Designing a minibinder against a DUF2846 domain-containing protein

How can two helices settle against a surface built largely from strands, where small hydrophobic side chains lie among tyrosines and charged groups? The binder must cover the greasy patches without crowding them or leaving buried polar groups unpartnered. That is the problem this DUF2846 domain-containing protein poses for a 65-residue minibinder.

Target sequence: MLMKLFNHTKTIVATCMMLFALGCHAEQAGGSEYTVITRAQLDSFSGKAIYSTENFVYVGELKAGKRHGYGVSYGKDSSVIAGQWRDDKLQGEAVMVDLAANSVSAGHYEQDFMVGTGALTMGEDVVVGEYKSNSPMPLDPTCYKAGSEIPCKESELFK

Starting binder: MTEEEKEYYLEMKRFERLLAMASLIGEVERMSNEKPKEEVIRKLAEKAKKYAEENKEELDKLFEE

Backbone model:
Amino acid sequence: MLMKLFNHTKTIVATCMMLFALGCHAEQAGGSEYTVITRAQLDSFSGKAIYSTENFVYVGELKAGKRHGYGVSYGKDSSVIAGQWRDDKLQGEAVMVDLAANSVSAGHYEQDFMVGTGALTMGEDVVVGEYKSNSPMPLDPTCYKAGSEIPCKESELFK
Amino acid sequence: MTEEEKEYYLEMKRFERLLAMASLIGEVERMSNEKPKEEVIRKLAEKAKKYAEENKEELDKLFEE
């Protein structure tokens, strides 16, 4: 789409952002250009995109309108989710920040659930361990507070 | 500065924030290539939290008119 040929405000801005991205971020994005897409374009779009809804903004790969490959989402709920996606679900390595809960999870995900070695943080508390599907806490946890190992019973994450 | 130039500047700043979000993709990619260990995973979590905290005010502007 030749965005510079459409509505002056939005077309000019989208065209400038595309040109700026080519000059500033092509190397970071693997030399590929991100396309700003609309809701009408979403269902058929595949490739690197910037897509916004009233509830989140996504920068990353789409496949037939679904998040797929690497991407990052910022939500209206103050969440940041960066990772590997498949069909709109986390599938692979990812990190999820929930600023409202002051928490972060990081590790490997399958169908939005953390599996394998992972970390969960809340404030200064960290728990690391082996996650099994759909379990909120890991097996054989090691707990830390402010960088020092503590008994897990003393962790806010086990209250 | 004209109204159009002001809008261009503001949308460039908005786009810069969105591209900064993409930098976390690189950190996740590095983690997947290095086979995650406790330290690598914990450091990624710390970086992502710091990124989100430092940018929250600007990122929230993505939802404003």

All structures and binding outcomes here come from computation, not experiment. Each mutant is made from the running best, initially the starting binder, and compared with it. Edited residues always belong to the binder.

1. Problem: In helix 1, L18 rests against target V59. Summarise the predicted binding consequence of L18A. Solution: Enhanced binding is predicted. Alanine only grazes target I50 and V59, but the binder shifts and its K49 gains a hydrogen bond to the backbone of target G123, while some other contacts lapse. The benefit may lie in this repositioning. L18A is carried forward.

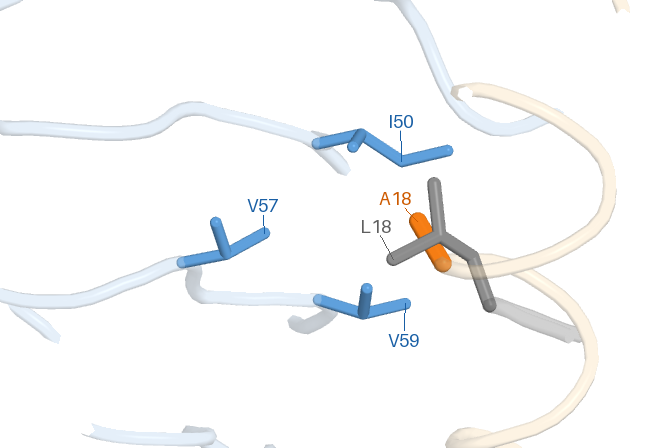
L18A near target I50, V57 and V59, with the old side chain gray, the new one orange and target residues blue. Dashes in these pictures mark polar contacts in a single prediction; a bond that most other predictions lack is treated as absent in the text.

2. Problem: In helix 1, M21 touches target V57, V59, V72 and Y74, while E11 and G26 have no steady partner. Is E11K with M21L and G26I an improvement or a regression? Solution: A predicted regression. In a shifted pose, L21 touches target V72 and V80, K11 and I26 remain unengaged, and binder V28 leaves target A82. Reduced packing may be responsible, but no single edit can be blamed.

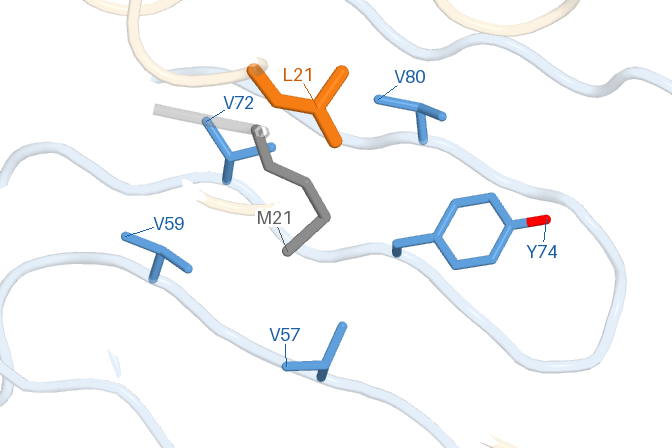
M21L among target V57, V59, V72, Y74 and V80.

3. Problem: In helix 2, I41 lies against target A106, T117, G118 and A119, and E53 brushes target L99 and N102. If you tried I41V with E53Y, what would you anticipate? Solution: A decline in predicted binding. The pose moves, V41 retains only target A119, and Y53 scarcely reaches target L99. Valine may be too short to cover this patch of small residues, although its effect is not isolated.

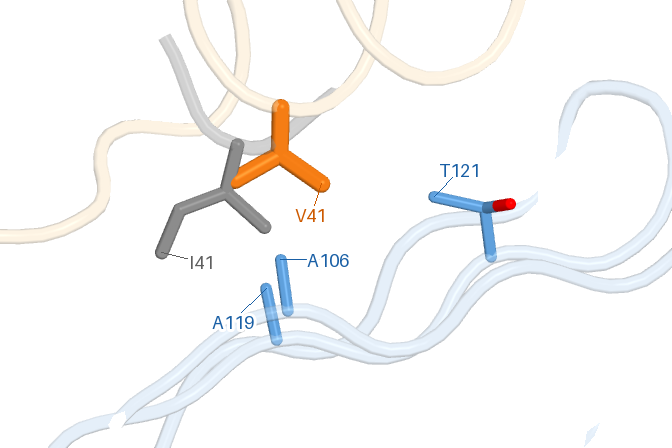
I41V near target A106, A119 and T121, with the old binder laid onto the new pose.

4. Problem: A20, in helix 1, has no lasting contact with the target. Sort A20Y into one of three bins: stronger binder, weaker binder, or no change. Solution: A far weaker binder, by prediction. The mutant cannot be placed reliably on the target, so contacts do not explain why tyrosine fares badly in this background.

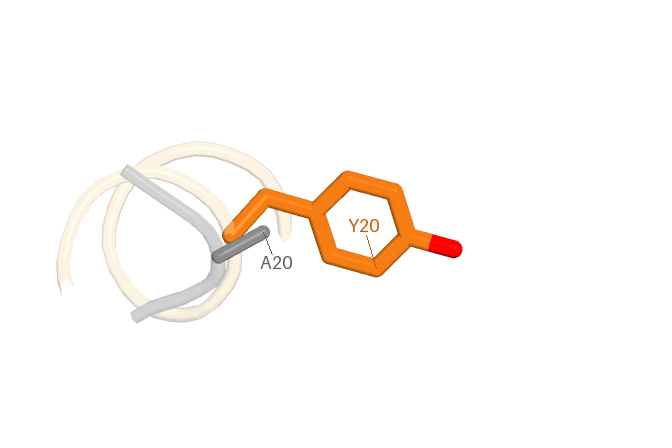
A20Y, with no target residue close enough to draw.

5. Problem: In helix 1, E16 lacks a steady partner and M31 leans on target E93. How does E16I with M31S alter recognition of the target? Solution: Predicted recognition worsens greatly, and no dependable pose emerges. The pair removes a charge and shortens a packing side chain, but which matters is unresolved.

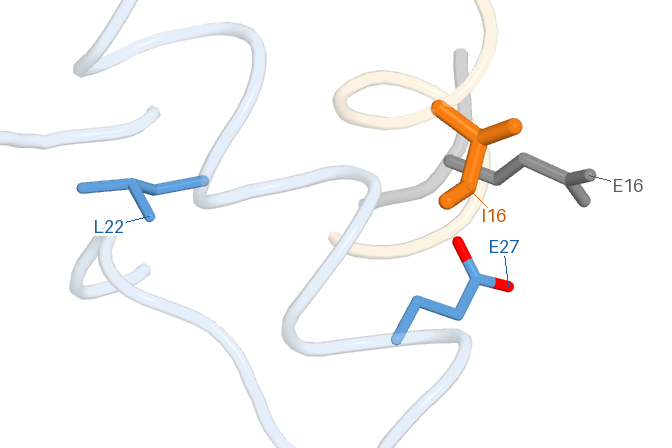
E16I near target L22 and E27.

6. Problem: L19 in helix 1 touches target E27 and Y34, and D60 in helix 2 hydrogen-bonds to target Y74. Summarise the consequence of L19A with D60L. Solution: Reduced binding is predicted, with the pose uncertain. Alanine offers less packing surface, and a leucine side chain cannot hydrogen-bond, so either edit could contribute.

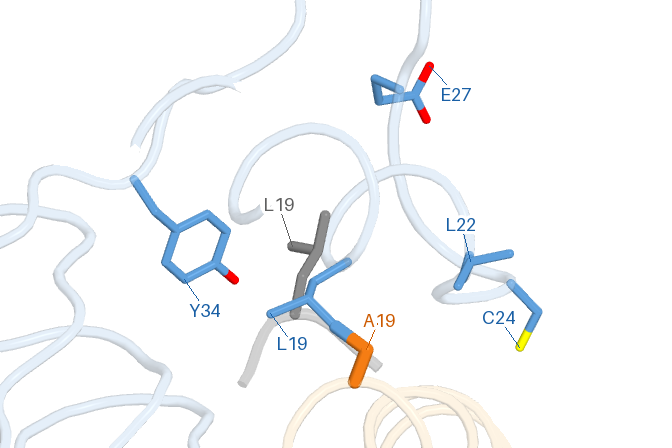
Binder L19A near target L19, L22, C24, E27 and Y34.

7. Problem: E38, in helix 2, sits against target V128. Is E38R an improvement or a regression over the running best? Solution: A predicted improvement. Arginine touches target V128 and G129, forms salt bridges with target E130 and D140, and hydrogen-bonds to target T142 and the D140 backbone. A long, positive side chain probably suits this acidic neighbourhood better than another carboxylate. E38R is carried forward.

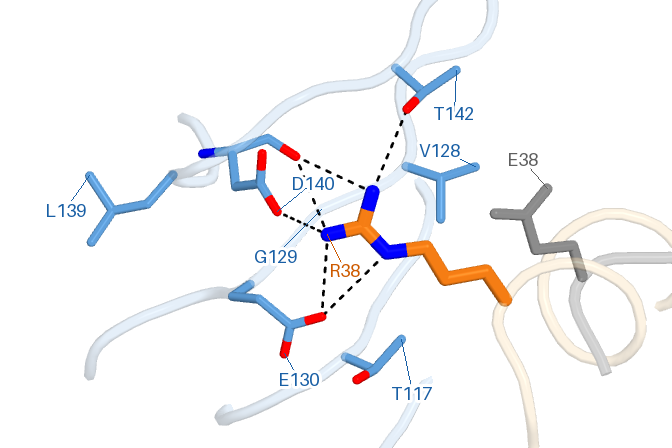
E38R beside target V128, G129, E130, D140 and T142.

8. Problem: A22, in helix 1, makes a backbone hydrogen bond to target Y74. What would you anticipate from A22I? Solution: A decline in modelled binding. Isoleucine reaches target Y34 and V59, but the hydrogen bond disappears and binder L19 loses target Y34 and I50. The larger side chain seems to gain its contacts at a neighbour's expense.

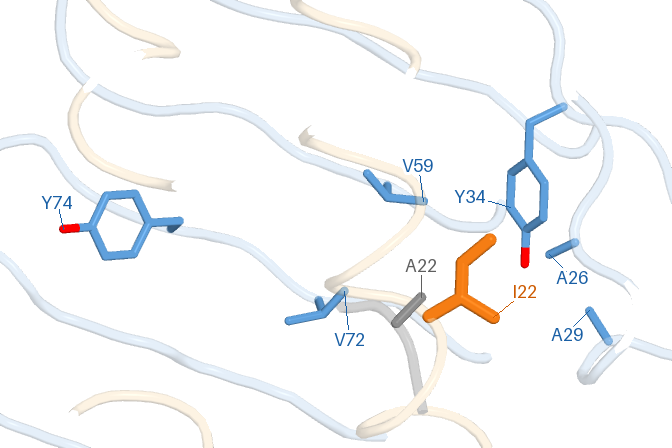
A22I among target Y34, V59, V72 and Y74.

9. Problem: A45, in helix 2, lightly touches target V104, A106, A119 and T121. Does A45I give a stronger binder, a weaker binder, or no change? Solution: A much weaker binder is predicted. Isoleucine packs against those same residues, while binder R42 loses target V126. Its branched bulk may prop the helix away from the strands, so a light contact need not mean spare room.

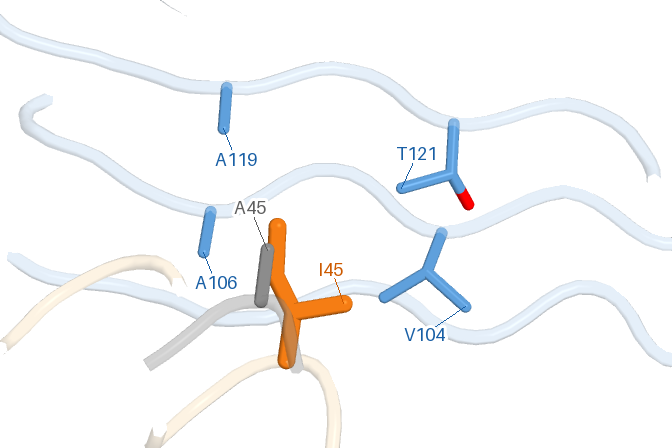
A45I facing target V104, A106, A119 and T121.

10. Problem: A18 now touches target Y74 and makes a backbone hydrogen bond to it, A20 has no steady partner, and I25, also in helix 1, lies on target Y70, G71 and V72. How do A18L, A20Y and I25V together alter recognition? Solution: Predicted recognition improves greatly. In a shifted pose, L18 meets target V72 and Y74, V25 moves onto target A82, G83, E93, A94 and V95, and Y20 remains unengaged. Binder Y8 and M12 also gain target I12. The new seating probably helps, though credit cannot be divided. A20Y, damaging alone, is tolerated in this company. All three edits are carried forward, undoing L18A.

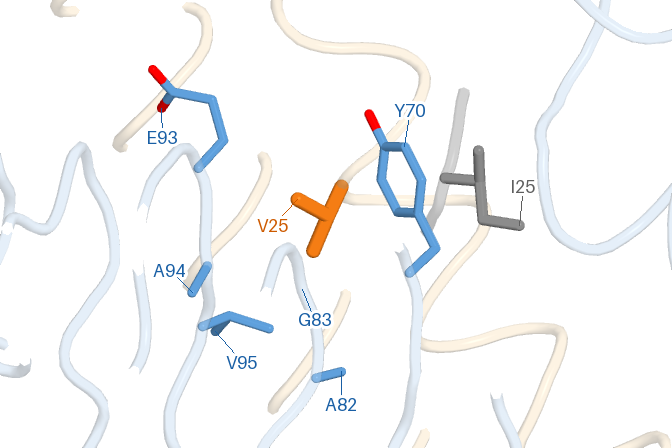
I25V near target Y70, A82, G83, E93, A94 and V95, with the old binder laid onto the new pose.

11. Problem: E11 in helix 1 grazes target M3, and L62 in helix 2 rests on target V57. Summarise the consequence of E11L with L62E. Solution: Sharply reduced binding is predicted. L11 finds no steady partner, E62 meets target Y74, and the shifted helix 1 loses contacts with target I12 and I50. A charge plausibly suits the hydrophobic spot at target V57 poorly, but either edit could drive the loss.

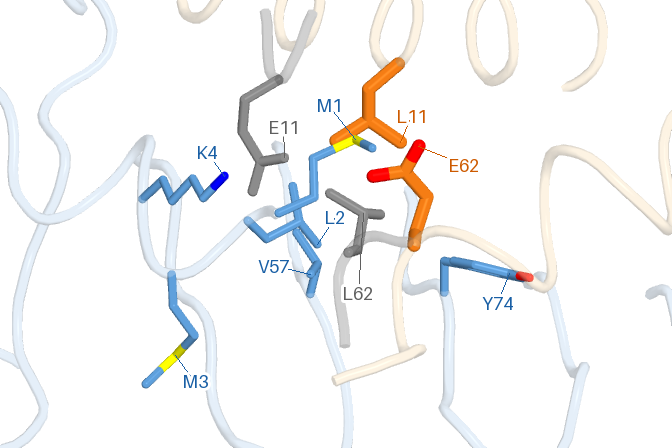
L62E and E11L with target M1, L2, M3, K4, V57 and Y74.

12. Problem: L24, in helix 1, has no persistent target contact in the running best. Is L24V an improvement or a regression? Solution: A large predicted regression. Valine also lacks a partner, yet binder V25 loses target A94 and V95, and binder M12 loses target I12. The effect appears indirect, perhaps because valine favors a helix less than leucine does.

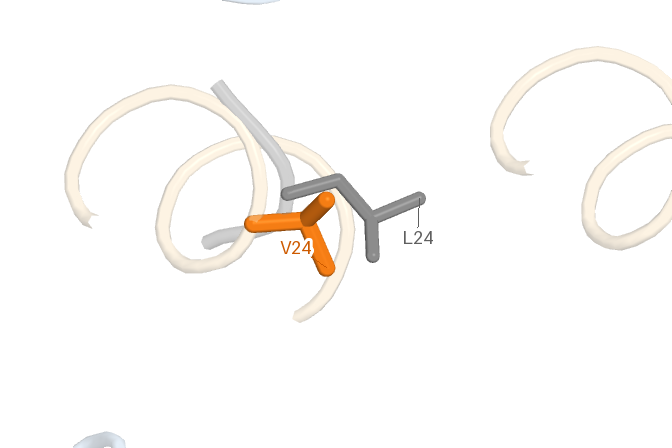
L24V, with no target residue near enough to show.

13. Problem: In helix 1, F15 covers target I50 and V59, and M21 touches target V80. What would you anticipate from F15I with M21L? Solution: An improvement in predicted binding. Both positions keep their partners, while binder E11, E16 and E64 gain hydrogen bonds to the backbones of target L2, T15 and M1, respectively. More compact side chains may let the surroundings settle, although neither edit is tested alone. Both are carried forward.

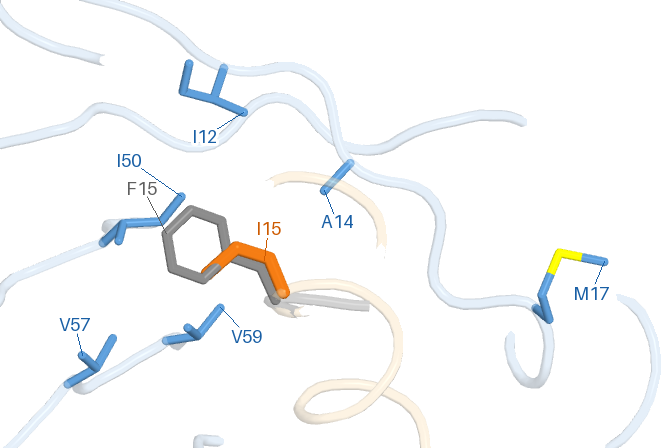
F15I near target I12, A14, I50, V57 and V59.

14. Problem: I15 touches target I50 and V59, and E53 touches target L99. R38 lies along target T117, V128 and G129, with polar links to target E130, D140 and T142. Sort the combination of I15Y, R38S and E53A: stronger binder, weaker binder, or no change. Solution: Essentially no predicted change. Y15 keeps the same partners, while S38 only skims target T117 and V128, and A53 hardly reaches target L99. The contacts do not explain why losing the arginine network costs so little, though the edits may offset one another. The running best stays.

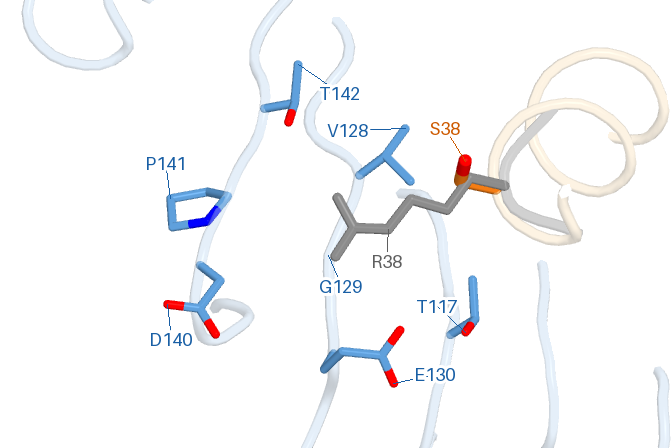
R38S beside target T117, V128, E130, D140 and T142.

15. Problem: Y8 in helix 1 rests against target F6, and E53 against target L99. How does Y8E with E53I alter recognition? Solution: Predicted recognition is about the same. E8 just brushes target L5, and I53 keeps target L99. Both positions may be tolerant, unless opposing effects cancel. Neither edit is kept.

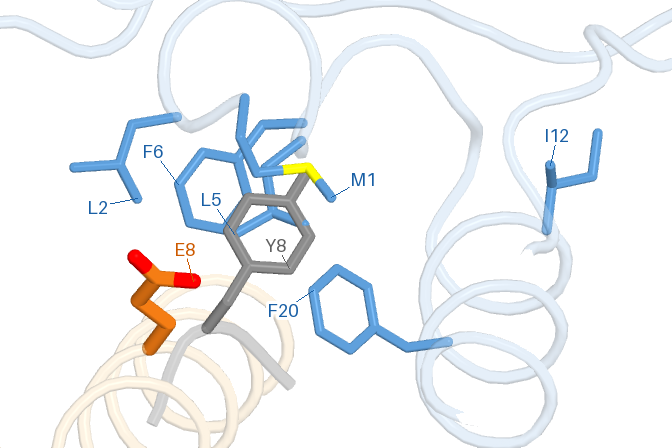
Y8E near target L2, L5, F6 and I12.

16. Problem: L18 contacts target V72 and Y74, while V25 sits on target A82, G83, E93 and A94. Summarise the consequence of L18I with V25I. Solution: Greatly reduced binding is predicted. I18 switches to target I50, I25 returns to target Y70, G71 and V72, and the hydrogen bonds to target M1, L2 and T15 vanish. Both edits preserve hydrophobic character, so shape is the likely issue at one or both positions.

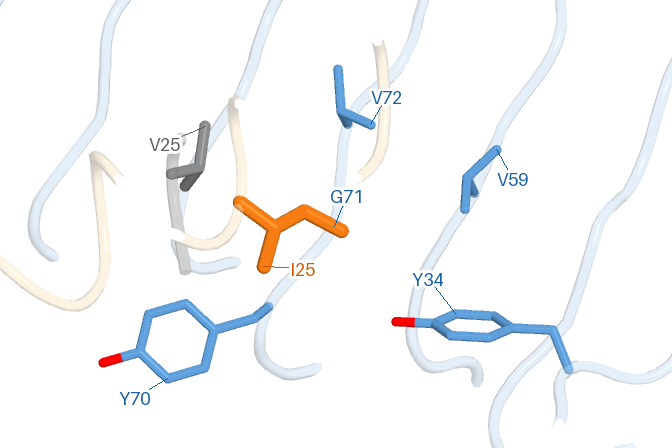
V25I near target Y70, G71 and V72, with the old binder laid onto the new pose.

17. Problem: V25 occupies that same patch of target A82, G83, E93 and A94. Is V25S an improvement or a regression? Solution: A severe predicted regression. Serine retains only target E93, the pose shifts, and binder A45 loses target V104. A small polar side chain probably cannot replace the packing of valine's methyl groups.

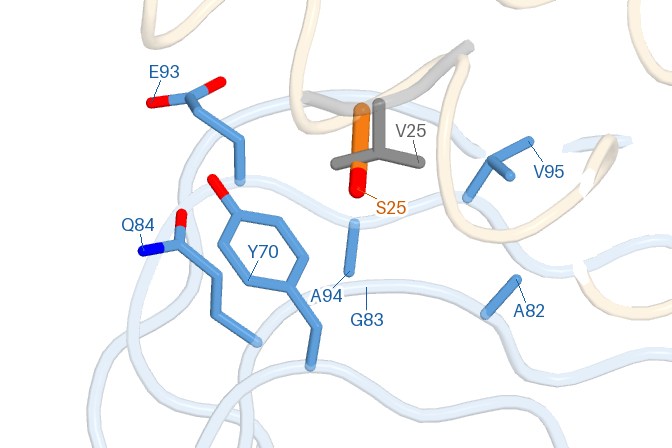
V25S facing target A82, G83, E93, A94 and V95.

18. Problem: K49, in helix 2, hydrogen-bonds to target N102 and touches target V104. If you tried K49Y, what would you anticipate? Solution: Essentially no change in predicted binding. Tyrosine preserves both interactions and adds target V97 and L99, while binder E11 loses its hydrogen bond to target L2. Either side chain seems able to supply a nonpolar surface and a polar tip. The edit is not kept.

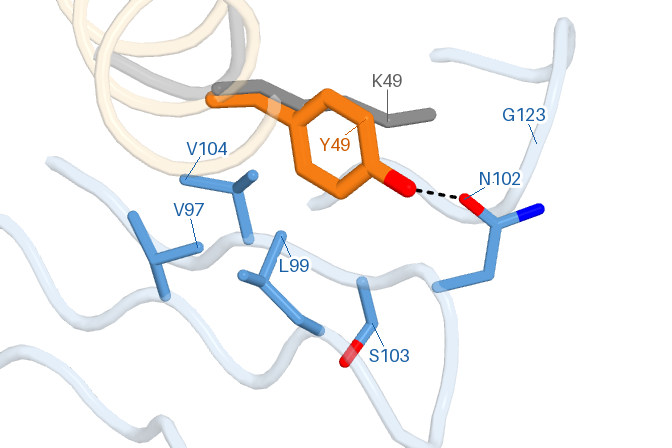
K49Y among target V97, L99, N102 and V104.

19. Problem: Y20 now touches target M18, and R38 holds its network around target E130, D140 and T142. F63, at the end of helix 2, nestles against target E54 through V57 and Y74 through K76. Sort the combination of Y20W, R38L and F63S: stronger binder, weaker binder, or no change. Solution: A far weaker binder is predicted, with no trustworthy pose. Removing the well-surrounded phenylalanine ring is a plausible cause, but the other edits may share the blame.

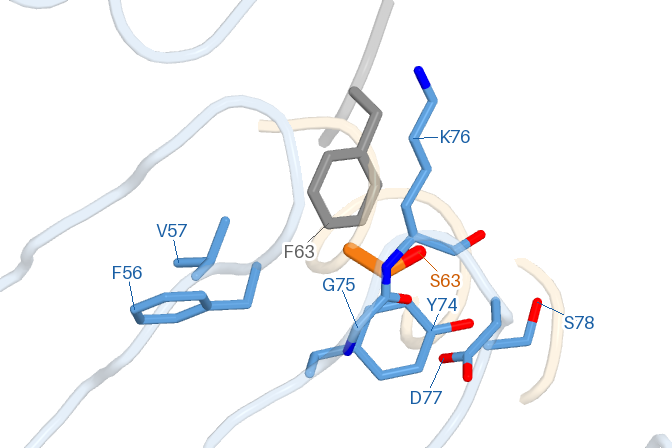
F63S near target F56, V57, Y74, G75 and K76, with the mutant laid onto the earlier design's pose.

The overall best is mutant 13, which differs from the start by F15I, A20Y, M21L, I25V and E38R. It is predicted to bind far better than the starting design, and its interface is modelled with confidence.

Final binder: MTEEEKEYYLEMKRIERLLYLASLVGEVERMSNEKPKREVIRKLAEKAKKYAEENKEELDKLFEE

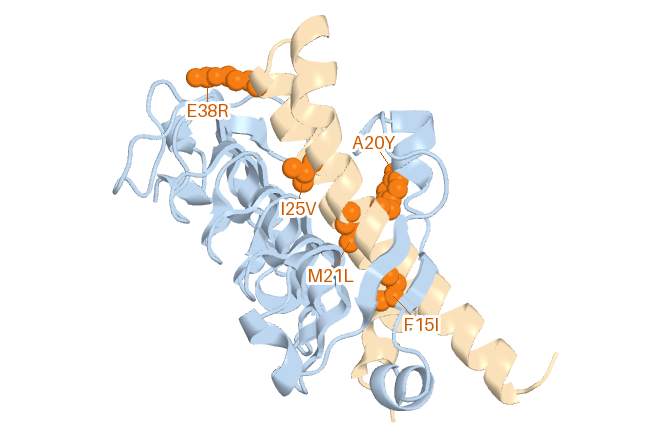
The whole final complex, with the target pale blue, the binder pale orange and side chains that differ from the start as orange spheres.

What does this target want from a binder? Along binder helix 1, the predictions favor hydrophobic side chains of particular shapes: I15 on target I50 and V59, L18 on target V72 and Y74, L21 on target V80, and especially V25 on the patch around target A82 and G83. These arrived in combinations and are best treated as a set. Binder position 22 favors alanine over isoleucine, and position 24 favors leucine over valine even without a direct contact.

Along binder helix 2, the predictions favor a small A45 against target V104, and arginine over glutamate at position 38, near target E130 and D140, although one combination does as well with serine there. Evidence from combined edits also supports keeping the binder's hydrophobic I41, L62 and F63 and its hydrogen-bonding D60. Binder positions 8, 49 and 53 appear more forgiving. The changes to avoid are added bulk at 22 or 45, serine at 25, and casual swaps among leucine, isoleucine and valine, which can rearrange the modelled interface well beyond the edited residue.